Client: The target is a DUF6883 domain-containing protein from Methylobacterium: MLPYISWPAGFDIAPLKVTGYLLNVQGRSPGKAQWWIGQGFSVSNPDELIDALFGHTSAMNFQGISIPQPYWGHALIFEGPIRTPNGPTPFVRTVWQVDYGTPMGMAGIAKMVTAHRI

The starting design is an 80-residue minibinder: MSEHQREVNAFFDRLYGELMPAFEDGYYESKREIVESGKARGLSDAEIEALLDKLFDQWADAFQDAVDALIEARDELKRQ

The predicted pose of the binder on its target:
């Protein structure tokens, strides 16, 4: 019997994911950072990218879930336009992980795994 | 969009579709191993949670690196 999978209680983005990777041209993925900066985002105002990533988690952009074996969690996949400071709304994919295994066992917080152009 | 670009996009969409399940399988197996080993070793719930937080960060970075390499290769091939 497949488990019931519900919408997460919330979405979370680690601040270092934004400032240390997505907007960090000195990091391991400078091409990705250059792309995000090219959309008008800046490490000096990381909340713009954070807000855009939260806005990307809409039902309209929801593509589906990855249901694992064993059932230790699941991923949510969103694909669609993302708002940018420069105005265009390019298509991106965002991937979010919900982990089970806390004693509470409730619908958990979805943590951002990655965000990239498609 | 040209026929070449469409074919390249389709090919890399298929590669992405194989990449993601493979990374997730590895993540969940590692998660299981940390929980089971931690309990067998008598680690507290807080200690296990800290190990799982580190696992998530390392896995997310590795997955993101793999995806970035895939996207760069796709975009280079589309220019040819």
């Amino acid at each position: 019997m497949l488990p019931y999978i519900s919408w997460p209680a919330g979405f979370d983005i680690a601040p270092l994911k934004v400032t240390g990777y997505l907007l960090n041209v000195q990091g391991r993925s400078p091409g990705k950072a250059q792309w995000w900066i090219g959309q008008g985002f800046s490490v000096s105002n990381p909340d713009e990218l954070i807000d855009a990533l939260f806005g990307h988690t809409s039902a309209m952009n929801f593509q589906g879930i990855s249901i694992p074996q064993p059932y230790w969690g699941h991923a949510l996949i969103f694909e669609g336009p993302i708002r940018t400071p420069n105005g265009p709304t390019p298509f991106v994919r965002t991937v979010w992980q919900v982990d089970y295994g806390t004693p509470m066992g409730m619908a958990g917080i979805a943590k951002m795994v990655t965000a990239h152009r498609i | 969009m040209s026929e070449h670009q469409r074919e390249v996009n389709a090919f890399f969409d298929r590669l992405y579709g194989e990449l993601m399940p493979a990374f997730e399988d590895g993540y969940y197996e590692s998660k299981r191993e940390i929980v089971e080993s931690g309990k067998a070793r008598g680690l507290s719930d807080a200690e296990i949670e800290a190990l799982l937080d580190k696992l998530f960060d390392q896995w997310a970075d590795a997955f993101q690196d793999a995806v970035d390499a895939l996207i760069e290769a796709r975009d280079e091939l589309k220019r040819q």

Consultant: All structures and binding effects here are model predictions, so experiments might show something different.

Client: Are F56M, F63Y, D65N and D68E tolerated without loss of affinity?

Consultant: No, predicted affinity falls sharply, and the binder cannot be placed reliably. In the starting design, our template, F56 and F63 both rest on target V113, while D65 and D68 form salt bridges with target R28 and K32. Packing and charge pairing change together, so no single mutation takes the blame.

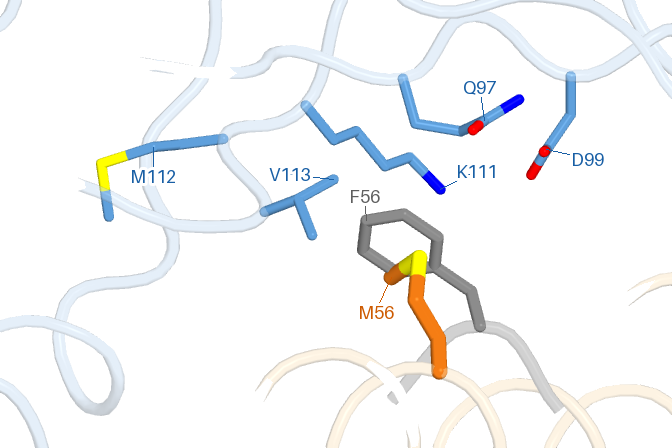
F56M beside target Q97, K111 and V113, with the old side chain gray, the new one orange and target residues blue. Here and below, any dashes link polar atoms that lie close in one sampled model; the text counts only contacts that most of the models share.

Client: Would swapping the template for the E24N, D53Q, Q64M variant improve our hit?

Consultant: No, it is a large predicted setback, with no dependable pose. Binder E24 and D53 only graze the target, but Q64 hydrogen-bonds to target K17. Methionine cannot replace that polar link, which may contribute.

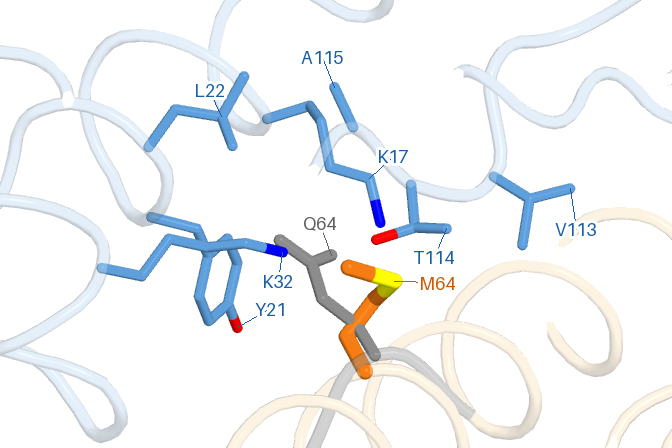
Q64M, laid onto the template's pose, near target K17, Y21 and T114.

Client: Tighter or looser binding after K31Y, D65Y and D68Y?

Consultant: Much looser, by prediction, and the pose is uncertain. The original residues form salt bridges with target D99, R28 and K32, respectively. Bulky, neutral tyrosines probably suit these charged partners poorly.

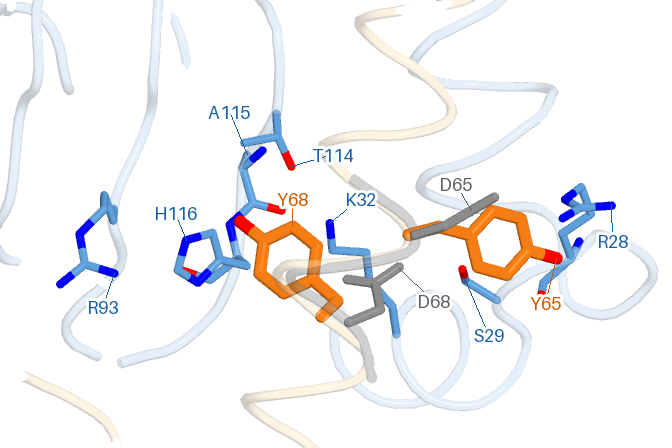
D68Y and D65Y, laid onto the template's pose, near target R28, S29 and K32.

Client: Give me a call on Y16Q, Y28F, F63Y and V67S: keep, cut or indifferent?

Consultant: Cut; predicted binding worsens. Binder Q16 and S67 only brush target R93 and H116, where their predecessors sit snugly. Binder F28 still meets target W72 and G73 but lacks the hydroxyl that bonds to Q97, while Y63 preserves the old contacts. Thinner packing is a plausible cause.

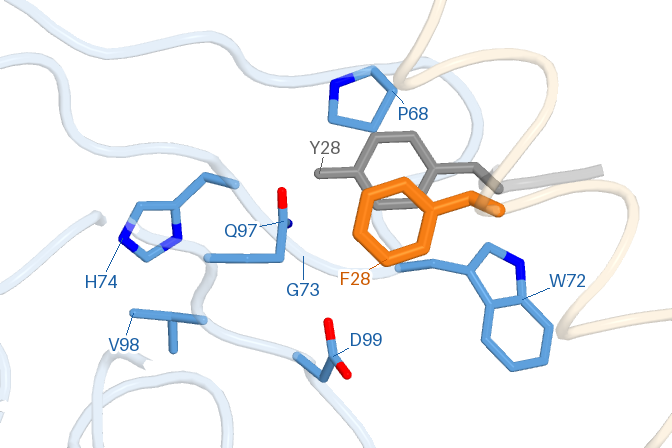
Y28F near target W72, G73 and Q97.

Client: Is Y28H alone tolerated?

Consultant: No, predicted affinity is lost. Histidine stays against target W72 and G73, trading the hydrogen bond with Q97 for one with the G73 backbone. Binder M20 gains contact with target S66, and binder E24 with I67 and H74, so the contacts do not clearly explain the loss.

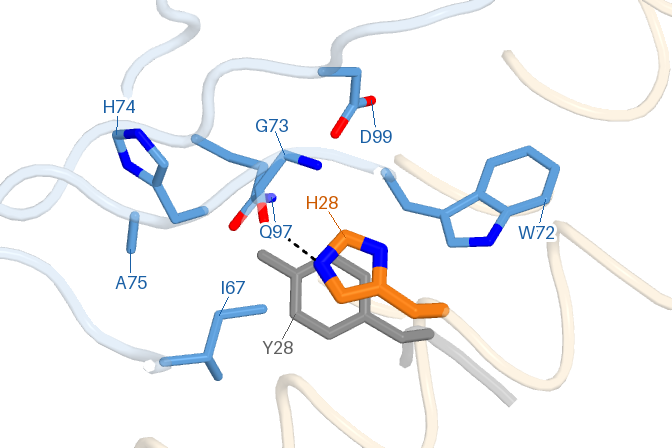
Y28H near target W72, G73 and Q97.

Client: Would a round with D13E, Y16W, Y28A and I71V improve on the template?

Consultant: Yes, it is a predicted improvement and becomes the template. Binder E13 reaches a new salt bridge with target R93, despite nearby E79. The larger ring of binder W16 extends from target R93 across V95 and H116. Binder V71 retains target H116 but loses R117, and binder A28 keeps only target W72.

Alanine cannot bond to target Q97 either, so that link from position 28 appears dispensable in this combination. The gains at binder 13 and 16 may matter, but neither is isolated.

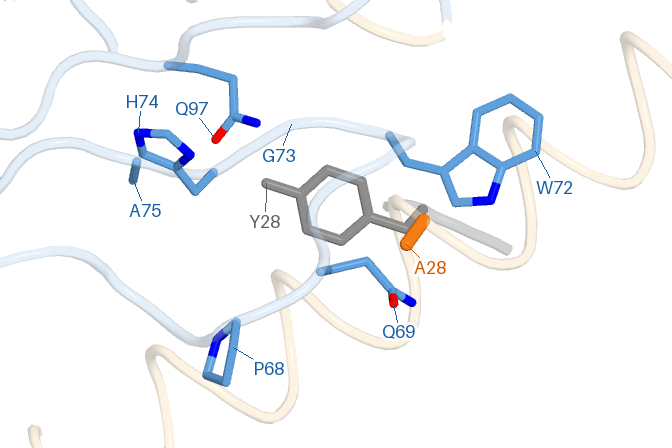
Y28A near target W72, G73 and Q97.

Client: Tighter or looser after W16N, F56N and D68V?

Consultant: Far looser in the prediction, with no reliable placement. Small, polar asparagines replace the rings covering target V95 and V113. Valine also cannot reproduce binder D68's hydrogen bonds to target Y21 and S29 or its salt bridge with K32. Any of these could hurt.

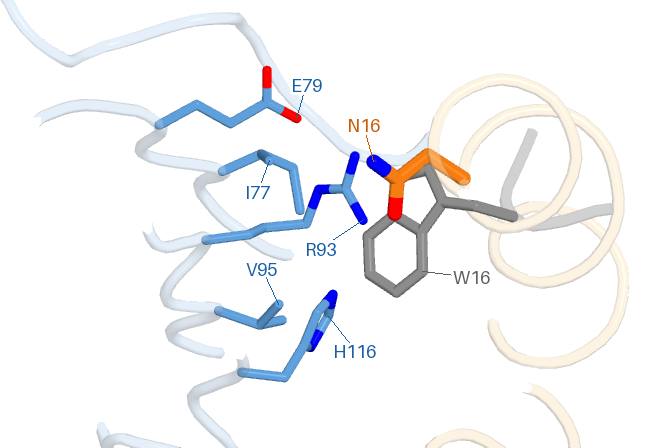
W16N, laid onto the template's pose, near target R93, V95 and H116.

Client: What is your call on E13H, E24Q and Y27N?

Consultant: Cut; modelled binding worsens greatly, and no pose is trustworthy. In the template, E13 pairs with target R93, E24 hydrogen-bonds to target S66 and Q97, and Y27 lies against target Q97 and D99, bonding to the latter. Removing the acidic charges and the ring together may be too much.

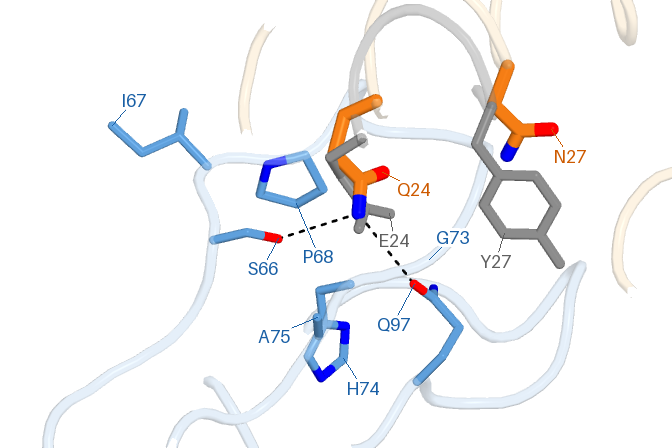
E24Q and Y27N near target S66, I67, H74 and Q97.

Client: Is D53E tolerated without loss of affinity?

Consultant: Yes, predicted affinity even improves, so it joins the template. Neither side chain touches the target steadily. Elsewhere, binder M20, D25 and A28 gain contacts with target V95, Q69 and P68, respectively, while binder E24 loses target S66 and I67. Glutamate favors helices more than aspartate does, which might help, but the contacts give no direct explanation.

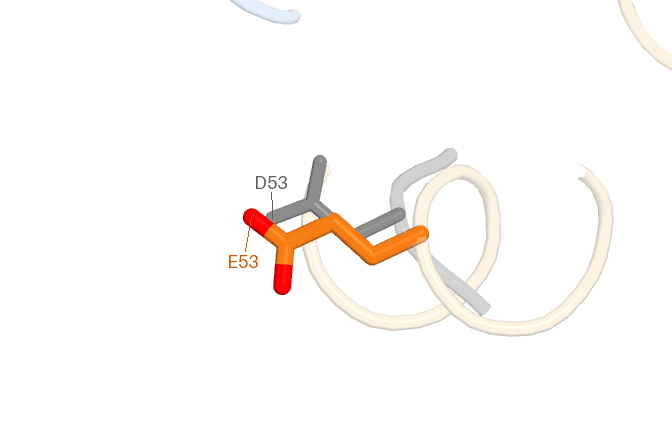
D53E, with no target residue close enough to be drawn.

Client: Would switching to F56I, F63M, E72D and R74Q improve our hit?

Consultant: No, the model predicts a major setback and cannot settle on a pose. The template's phenylalanines both cover target V113, and aliphatic replacements may fit less well. Binder R74 also hydrogen-bonds to the backbone of target R117, whereas binder E72 has only glancing contacts.

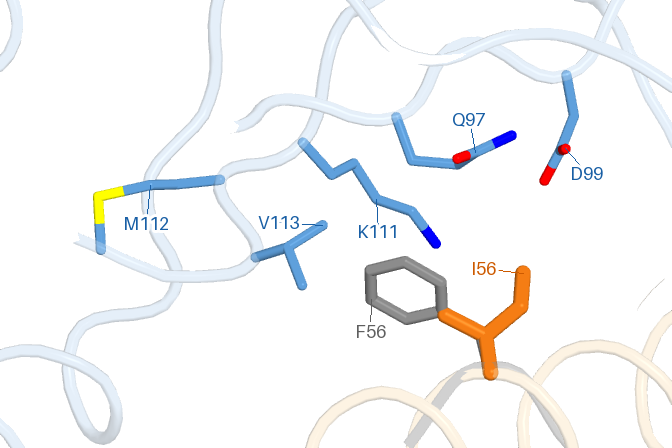
F56I, laid onto the template's pose, near target Q97, K111 and V113.

Client: Tighter or looser with just R74N?

Consultant: Much looser, as modelled, and the binder adopts a different pose. Arginine reaches the backbone of target R117, while asparagine makes no lasting contact. I infer that this long hydrogen-bond donor is worth more than relief from the neighboring positive charge. Its loss could also contribute to the previous round's result.

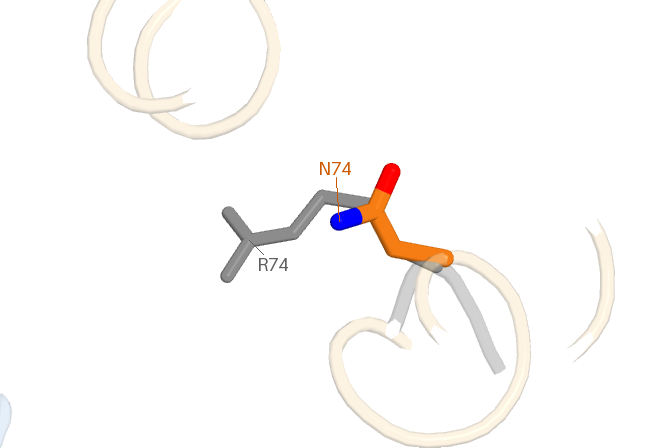
R74N, with the old binder laid onto the new pose and no target residue close enough to be drawn.

Client: Keep, cut or indifferent on Y27A, D45Y and D75E?

Consultant: Cut; predicted binding is far worse, with no credible pose. Alanine removes the ring against target Q97 and the hydroxyl bonded to D99. Glutamate keeps binder D75's charge but may shift its pairing with target R117, and binder D45 has no steady contact to lose. I suspect Y27A, though it is not tested alone.

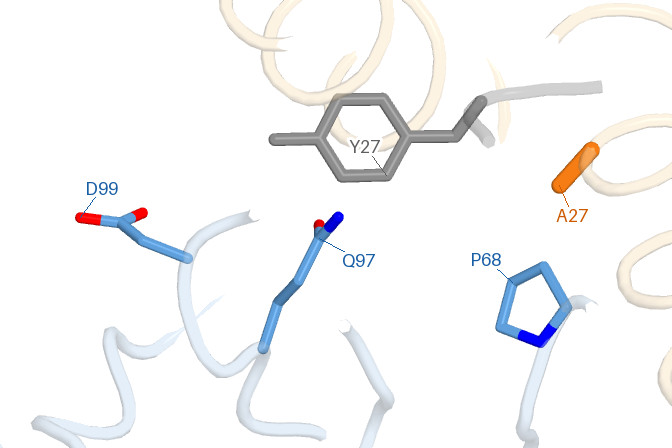
Y27A near target P68, Q97 and D99.

Client: Are V35L, F56I, D65S and V67G tolerated?

Consultant: No, computed affinity drops steeply and placement is unreliable. The template's V35, F56 and V67 sit against target W72, V113 and H116, respectively, and its D65 pairs with target R28. Glycine removes a packing side chain and may loosen the helix, but the causes cannot be separated.

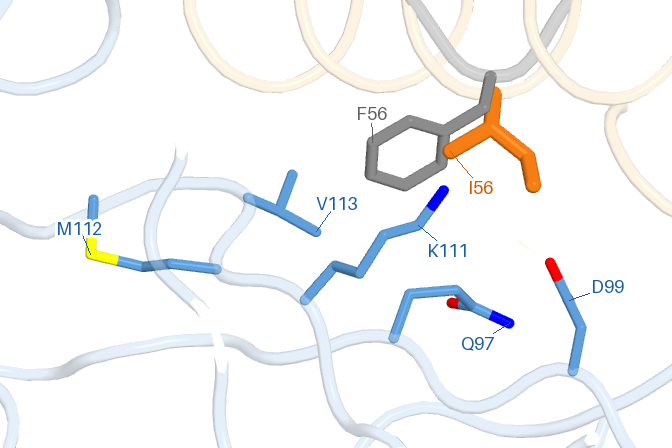
F56I, laid onto the template's pose, beside target Q97, K111 and V113.

Client: Would adopting E49G, Q64S and D65T improve our hit?

Consultant: Yes, the prediction improves, making this the template. Binder S64 gives up glutamine's bond to target K17, stays against Y21 and hydrogen-bonds to R28. Binder T65 also hydrogen-bonds to that arginine, and binder D61 takes over the salt bridge. This polar network may outweigh what is lost: contact with target M104 at binder 49, and with target V95 and T114 at binder F63.

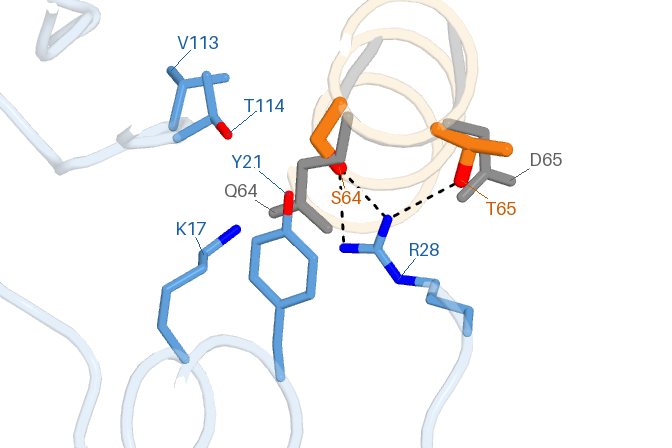
Q64S and D65T near target K17, Y21 and R28.

Client: Tighter or looser after M20L, F23Y and D25R?

Consultant: Neither, really, in the prediction, so the template stays. Binder L20 retains target S66 and I77 but loses V95. Binder R25 drops aspartate's bond to the target Q69 backbone, and binder 23 has no steady contact either way. Gains elsewhere, such as binder S64 against target T114, may compensate.

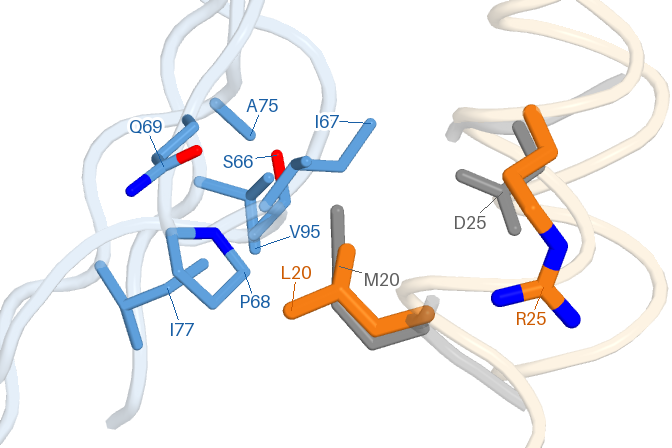
M20L and D25R near target S66, Q69, I77 and V95.

Client: And your call on K39R?

Consultant: Indifferent; predicted binding is flat, and the template is unchanged. Neither residue engages the target steadily, which fits a neutral swap. Some contacts shuffle, with binder A28 moving from target P68 and P70 to W72.

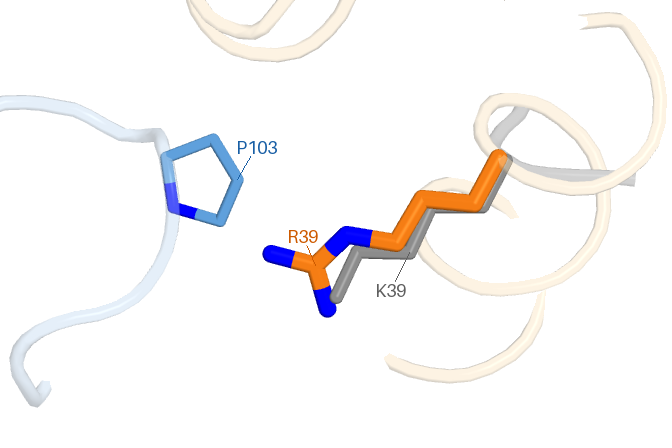
K39R near target P103.

Client: Which design is best overall?

Consultant: The one carrying D13E, Y16W, Y28A, E49G, D53E, Q64S, D65T and I71V. It is predicted to bind far better than the start, with a confidently modelled interface: MSEHQREVNAFFERLWGELMPAFEDGYAESKREIVESGKARGLSDAEIGALLEKLFDQWADAFSTAVDALVEARDELKRQ

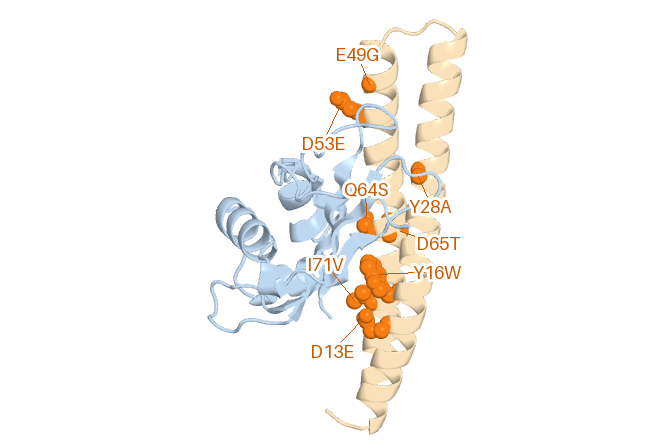
The final complex, with the target pale blue, the binder pale orange and side chains that differ from the start as orange spheres.

Client: What does this target want from a binder?

Consultant: The predictions favor a hydrophobic center with polar edges, though most evidence comes from grouped mutations. On the binder's first helix, that means a broad aromatic at 16 and methionine or leucine at 20, over the target patch around I77 and V95. It also means tyrosine at 27 and lysine at 31 for target D99, a small residue at 28, and glutamates at 13 and 24 for target R93 and Q97.

On the second helix, they favor aromatics at 56, 59 and 63 over target V113, and valines at 67 and 71 against target H116. Small hydroxyl side chains at 64 and 65 suit target R28. Acids at binder 61 and 68 meet target R28 and K32, and those at 72 and 75 meet target R117.

The clearest things to avoid, each predicted to weaken binding on its own, are replacing binder R74 with asparagine and putting histidine at 28. Stripping out the central aromatics, or replacing salt-bridging residues with bulky neutral ones, also looks risky.